A nanobody against a DUF4143 domain

The surface covered by this nanobody is made of strands, neighbouring helices and the C-terminal tail of a DUF4143 domain-containing protein from the PVC group. The sequence shown may be just one domain of that protein. All structures and binding effects described here are computed estimates, which only experiment could confirm.

Target sequence: MHYLHTKERKEVDFALTRDHKVEKIIEVKHANHIISPSLIYFHEKYNLPAVQVVKELKREYHAGSIEVVKGENFLKHLDL

Starting nanobody, 122 residues: QVQLVESGGGLVQAGASLRLSCAASGSTSGISVLVVGWYRQAPGKQRELVAAIFEELGTINYADSVKGRFTISRDRAKNMVYLQMNSLKPEDTAVYYCNFALSRGGLVSNSWGQGTQVTVSS

Modelled complex:
Amino acid sequence: MHYLHTKERKEVDFALTRDHKVEKIIEVKHANHIISPSLIYFHEKYNLPAVQVVKELKREYHAGSIEVVKGENFLKHLDL
Amino acid sequence: QVQLVESGGGLVQAGASLRLSCAASGSTSGISVLVVGWYRQAPGKQRELVAAIFEELGTINYADSVKGRFTISRDRAKNMVYLQMNSLKPEDTAVYYCNFALSRGGLVSNSWGQGTQVTVSS
């Protein structure tokens, strides 16, 4: 079980697991499309797939390898 | 330590309706819900998403094959999830599974029920 924290108190909202390993880290926003600095930090430092899910998002996009998606698209492709 | 029990499956004729229920029980201390949903698996096919609710956002997604016919709903006070299935077709025949994606300290794990059989005859 890992809720990702650092000595600098950085954290992300959720970490999805598969076979007891973190598969993807997730930040959830209602309207803020700007990618969370903590999401970027964990993605880059630990090489973890990352997604920011935004409820009120006009257009989905990538910021580098980090996906910024709508809630519906996140659910559509969620492999639990 | 969350346990899920599905009910409401059965054998019906095409065009009929069924309502599936999923009861969640057990300790919920320190646990939050990320996603609740229904999946189904027909013989020889991969499990597929039917409907899901992203809890924090309230966003709902349906598989294209069930849009307009199925409705997912949630009773948070009773820890229940429902799937109202209208205008059933033979291709809806499958075992239906309830899923809660649960977060403890941000770490998400899945809880699944044992499934309930839905059979739709022509």

Numbering runs sequentially along each chain, with no antibody scheme. At the outset, the binder's CDR1 touches target F14, L75 and L78, its CDR2 lies across target V28 and the helix around L75, and its CDR3 runs beside the target strand from F14 to T17. Every mutation is in the binder, and each mutant is compared with its parent, the best design up to that point.

N99V changes a CDR3 asparagine that only grazes L80, the target's last residue. For this mutant, the interface is predicted to bind better. V99 packs against target L80, and binder Y39 now does too. Replacing a polar amide with a small hydrocarbon probably gives the terminal leucine a more suitable resting place. N99V is carried forward.

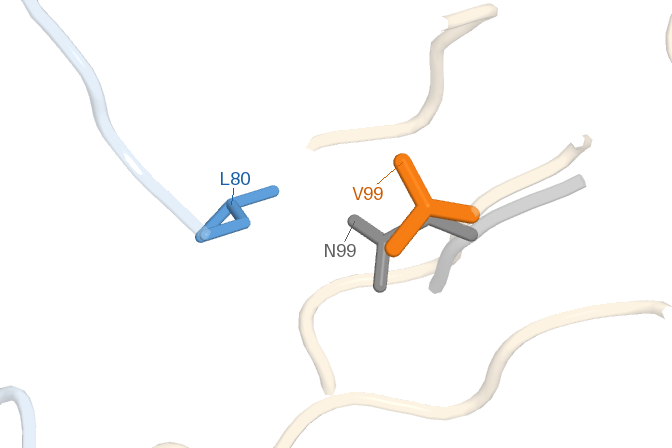
N99V beside target L80, with the old side chain in gray, the new one in orange and target residues in blue. Throughout, dashed lines are the polar contacts of just the one model drawn; some don't hold up in repeat predictions, and the text doesn't count them.

F54D replaces a CDR2 phenylalanine that lies against target V28, V53, F74 and L75. The predicted result is a severe setback. The binder adopts a different pose, in which D54 touches target N32. A carboxylate is costly to bury among nonpolar side chains, which likely explains why it leaves that patch. The parent keeps F54.

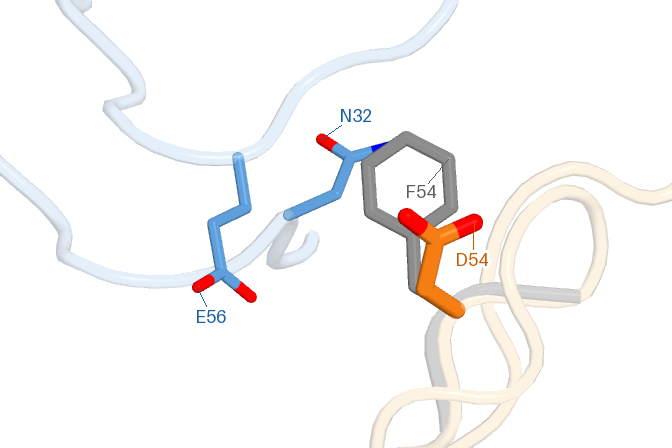
F54D with target N32 and E56, the parent laid onto the mutant's pose.

L57Y alters a CDR2 leucine that packs on target V28 and K55 and hydrogen bonds to K55 through its backbone. Given this mutation, the binder is expected to hold the target less well. Y57 adds packing on target H30 and hydrogen bonds to the backbone of K29 and H30, but the bond to K55 is gone. Accommodating the ring may cost more than the new contacts return, and the mutation is dropped.

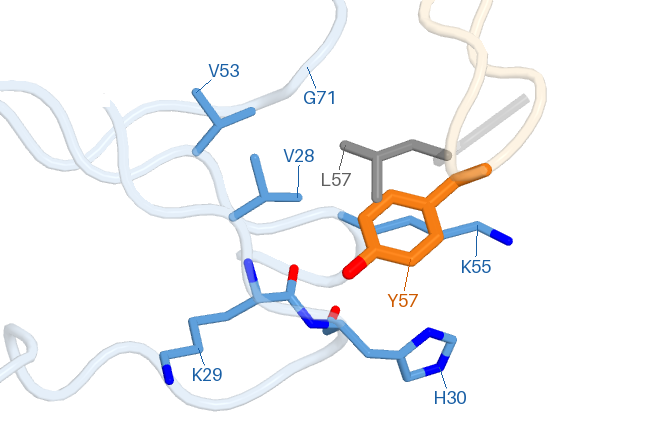
L57Y among target V28, K29, H30 and K55.

L57V shortens the same leucine, the one resting on target V28 and K55. Predicted affinity stays about level. V57 retains only the packing on target K55, and binder F54 trades target V28 for G71. Elsewhere, binder Y39 gains a hydrogen bond to the backbone of target L80 and binder E56 reaches target F14, while binder L107 leaves target Y3. The gains and losses seem to cancel, and the parent stands.

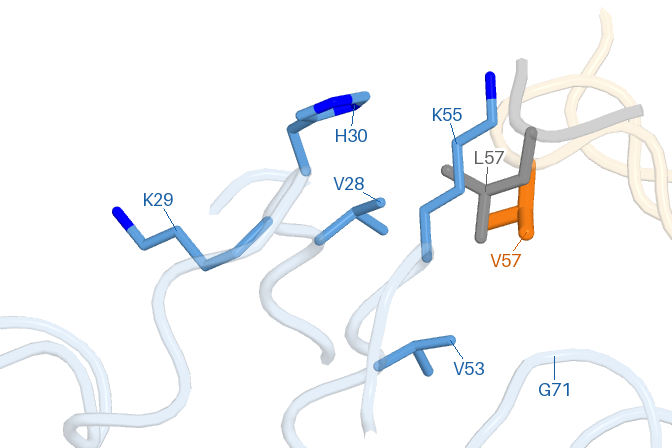
L57V with target V28, K29, H30 and K55.

I60T changes a CDR2 isoleucine in only glancing contact with target E72 and L75. Here, modelled binding improves. T60 is just as marginal to the interface, although binder Y39 gains a hydrogen bond to the backbone of target L80. The local contacts do not explain the gain, which may come indirectly from how the binder settles. I60T joins N99V in the parent.

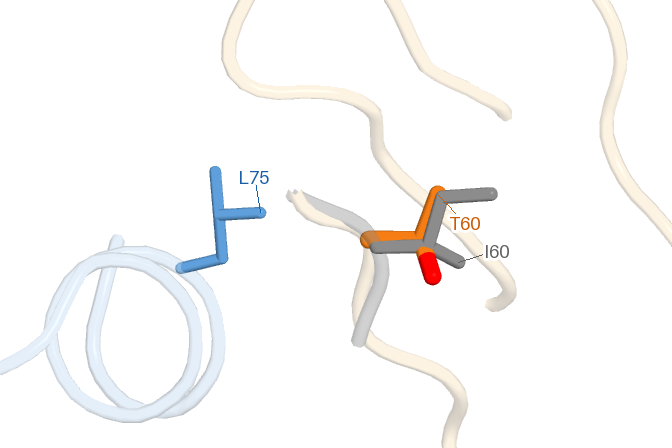
I60T near target L75.

G106R puts a long, charged side chain on a CDR3 glycine whose backbone hydrogen bonds to that of target A15. This reads as a loss for predicted binding. R106 keeps the bond and touches target E11, but binder G105 loses its backbone bond to target Y3, and binder L107 parts from target Y3 and T17. The arginine appears to shift the loop at its neighbours' expense, and it is not kept.

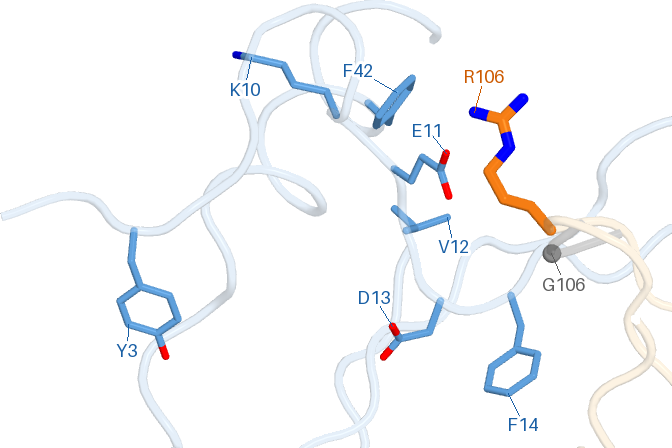
G106R with target Y3, E11, D13 and F14.

E56G removes the side chain of a CDR2 glutamate that merely brushes target V28 and H30. The mutant's interface is predicted to be weaker. G56 makes no stable contact, and the adjacent binder L57 comes away from target H30. Glycine probably loosens the loop, so even a residue with little direct contact may help to position its neighbour. E56 stays.

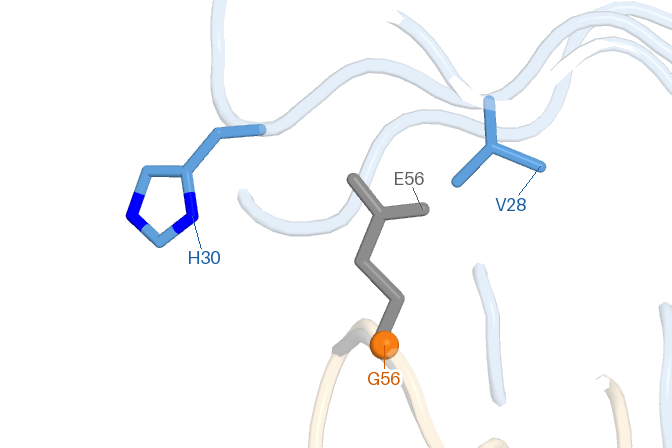
E56G near target V28 and H30.

L57I/V99N changes two binder sites: L57, which touches target V28, H30 and K55, and V99, which touches target L80. Together they amount to a major predicted setback. No reliable pose emerges, so there are no new contacts to interpret. V99N undoes an earlier gain, and isoleucine branches closer to the backbone than leucine, but the blame cannot be divided between them. Neither is retained.

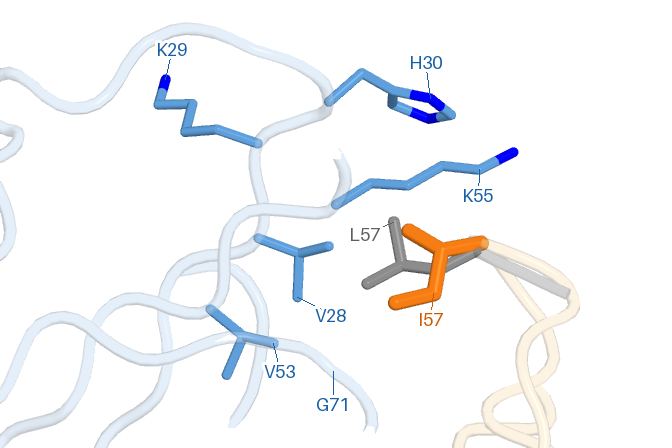
L57I with target V28, H30 and K55, the mutant laid onto the parent's pose.

T59P replaces a CDR2 threonine that rests on target E72. With this mutation, the binder is expected to bind far less well. P59 still touches target E72 and adds G71, so lost packing is not the explanation. Proline lacks an amide hydrogen and restricts backbone angles, which may strain this part of CDR2. The parent keeps T59.

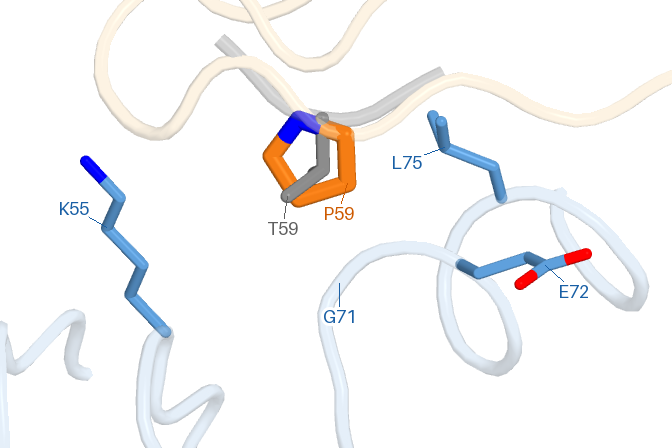
T59P with target G71, E72 and L75.

N61L makes a nonpolar residue of a CDR2 asparagine lying against target L75 and K76. Predicted affinity falls. L61 touches the same residues, while binder Y39 loses its hydrogen bond to target L80 and binder L107 leaves target T17. The leucine finds no new partner and may nudge the binder out of position. It is set aside.

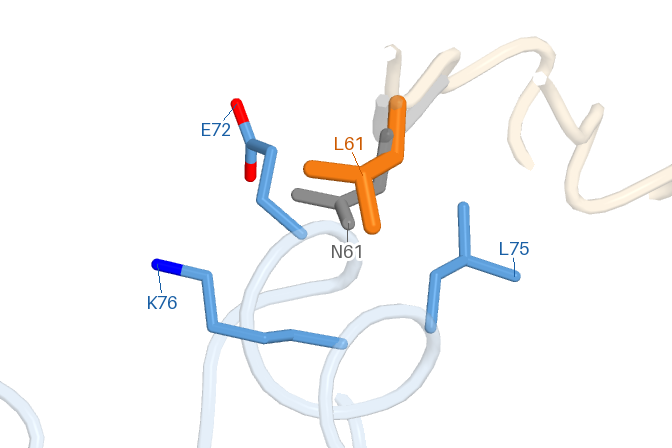
N61L with target E72, L75 and K76.

N61A/V108T trims the same asparagine, next to target L75 and K76, and also changes CDR3 V108, which packs on target F14, A15 and L16 and bonds through its backbone to A15 and T17. In the model, binding suffers. A61 touches target E72 and L75, T108 adds hydrogen bonds to the backbone of target A15 and T17, and binder D64 forms a salt bridge with target K76. However, binder Y39 and G105 lose their bonds to target L80 and Y3, respectively. The new polar contacts may not repay the cost of shedding water, though neither mutation can be singled out. Both are discarded.

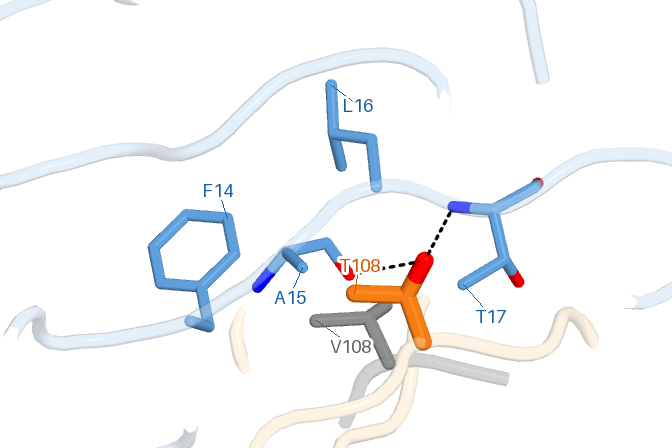
V108T along target F14, A15, L16 and T17.

L57R puts a positive charge in place of the binder leucine that meets target V28, H30 and K55. The calculation makes this a heavy loss for binding. The mutant has no dependable pose. Plausibly, arginine is too long for the site and is repelled by target K55. L57 remains in the parent.

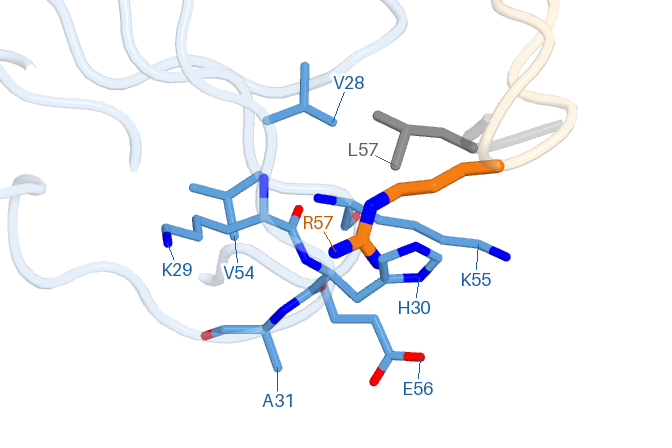
L57R with target V28, H30 and K55, the mutant laid onto the parent's pose.

L34Y enlarges a CDR1 leucine that packs on target F14. For this mutant, the predicted interface is much weaker. Y34 touches target L16 and F74 as well as F14, yet the wider contact brings no benefit. The ring may crowd this nonpolar site or bury its hydroxyl without a partner, and the mutation is dropped.

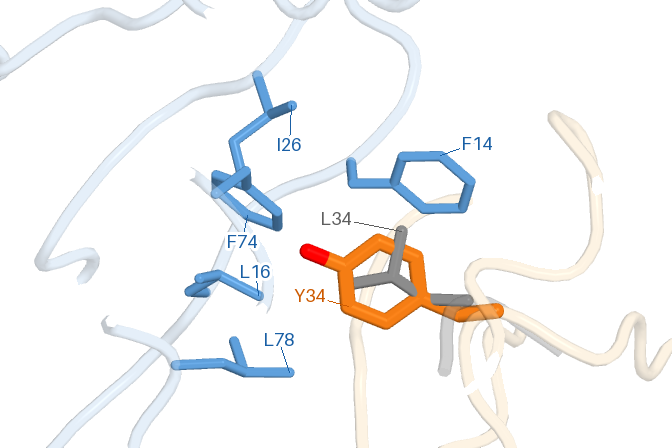
L34Y among target F14, L16, I26, F74 and L78.

F54I/G106F changes both the CDR2 phenylalanine on target V28, V53, F74 and L75 and the CDR3 glycine bonded to target A15. The net prediction is an improvement. I54 packs on target G71, F74 and L75, while F106 reaches target L4 and preserves the backbone bond to A15. Binder S32 gains contact with target F14, although binder E56 approaches the like charge of target D13, and binder L107 and V108 lose contacts with target Y3 and T17. Unlike the aspartate and arginine tried at these positions, both new residues are hydrophobic, which probably suits their partners. Neither can be credited alone, and both are carried forward.

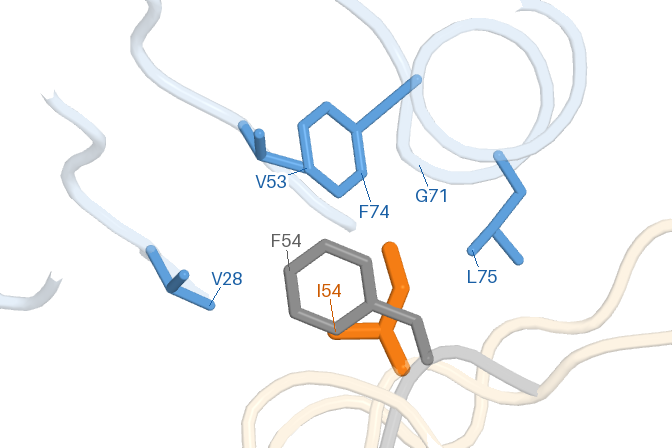
F54I with target V28, V53, G71, F74 and L75.

S103D adds a negative charge at a CDR3 serine that hardly reaches target F14. So altered, the binder is predicted to bind more weakly. D103 packs on target F14, and binder L107 gains contact with target M1. A carboxylate is a poor match for an aromatic ring, however, and nearby target D13 may repel it. The parent keeps S103.

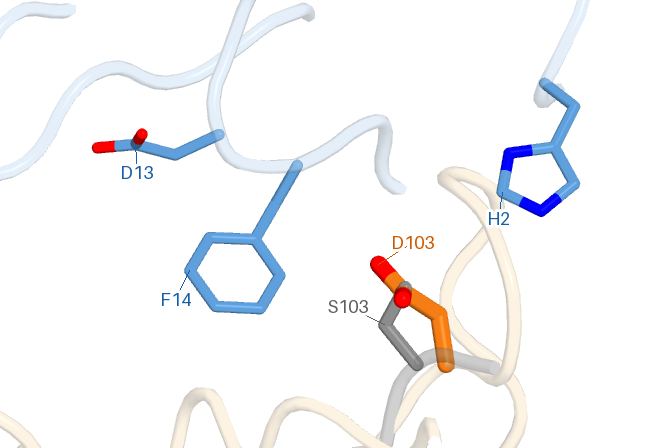
S103D with target H2, D13 and F14.

S32R lengthens a CDR1 serine that touches target F14. Predicted affinity rises. R32 packs on target D13 and F14 and forms a salt bridge with D13. Binder E56 loses its packing on target V28, but it also no longer sits close to D13. Exchanging a like-charge encounter for an opposite-charge pair is the likely benefit, and S32R is kept.

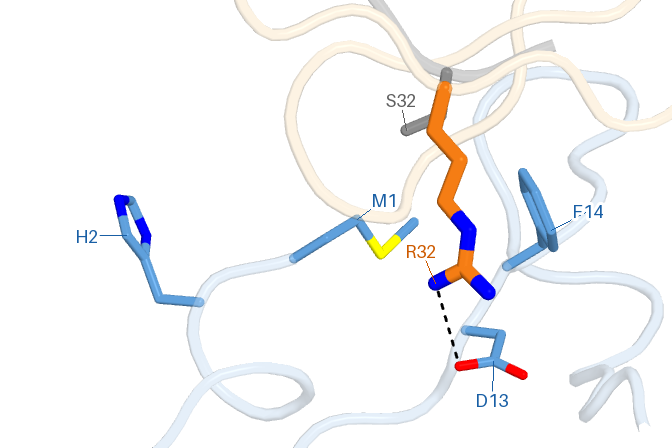
S32R with target M1, H2, D13 and F14.

The best design overall is S32R/F54I/I60T/N99V/G106F. It is predicted to bind far better than the starting nanobody, and its interface is modelled with confidence.

Final sequence: QVQLVESGGGLVQAGASLRLSCAASGSTSGIRVLVVGWYRQAPGKQRELVAAIIEELGTTNYADSVKGRFTISRDRAKNMVYLQMNSLKPEDTAVYYCVFALSRGFLVSNSWGQGTQVTVSS

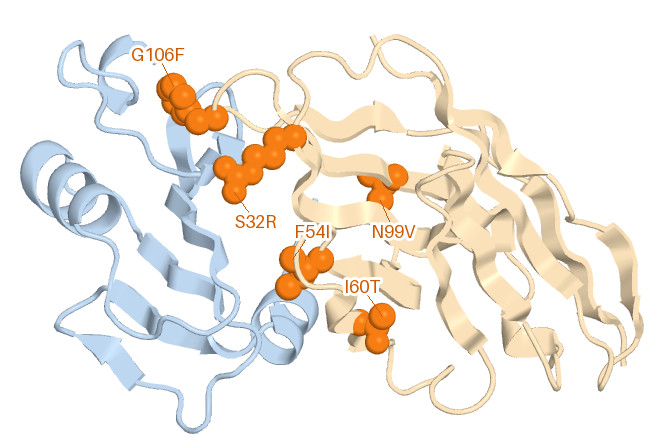
The whole final complex, with the target in pale blue, the binder in pale orange and the side chains that differ from the start as orange spheres.

Against this target, the predictions favor well-fitted nonpolar side chains at the heart of the interface. Binder L34, V35, A52 and I54 cover the patch formed by target F14, F74, L75 and L78, and binder L57 meets target V28, H30 and K55. Target L80 is best served by valine at binder position 99, supported by Y39, A101, N110 and W112. In CDR3, F106 and V108 bond to the backbone of target A15 while packing on target L4 and on F14 and L16, respectively. Polar residues have their place too: the models favor arginine at binder position 32, opposite target D13, along with E56, T59, T60 and N61 in CDR2.

They disfavor aspartate at binder positions 54 and 103, arginine at 57 and 106, tyrosine at 34 and 57, leucine at 61, glycine at 56 and proline at 59. Several of these add contacts and still weaken predicted binding, so a side chain is best judged by how well its shape and charge suit the site, and by whether its neighbours keep their hold.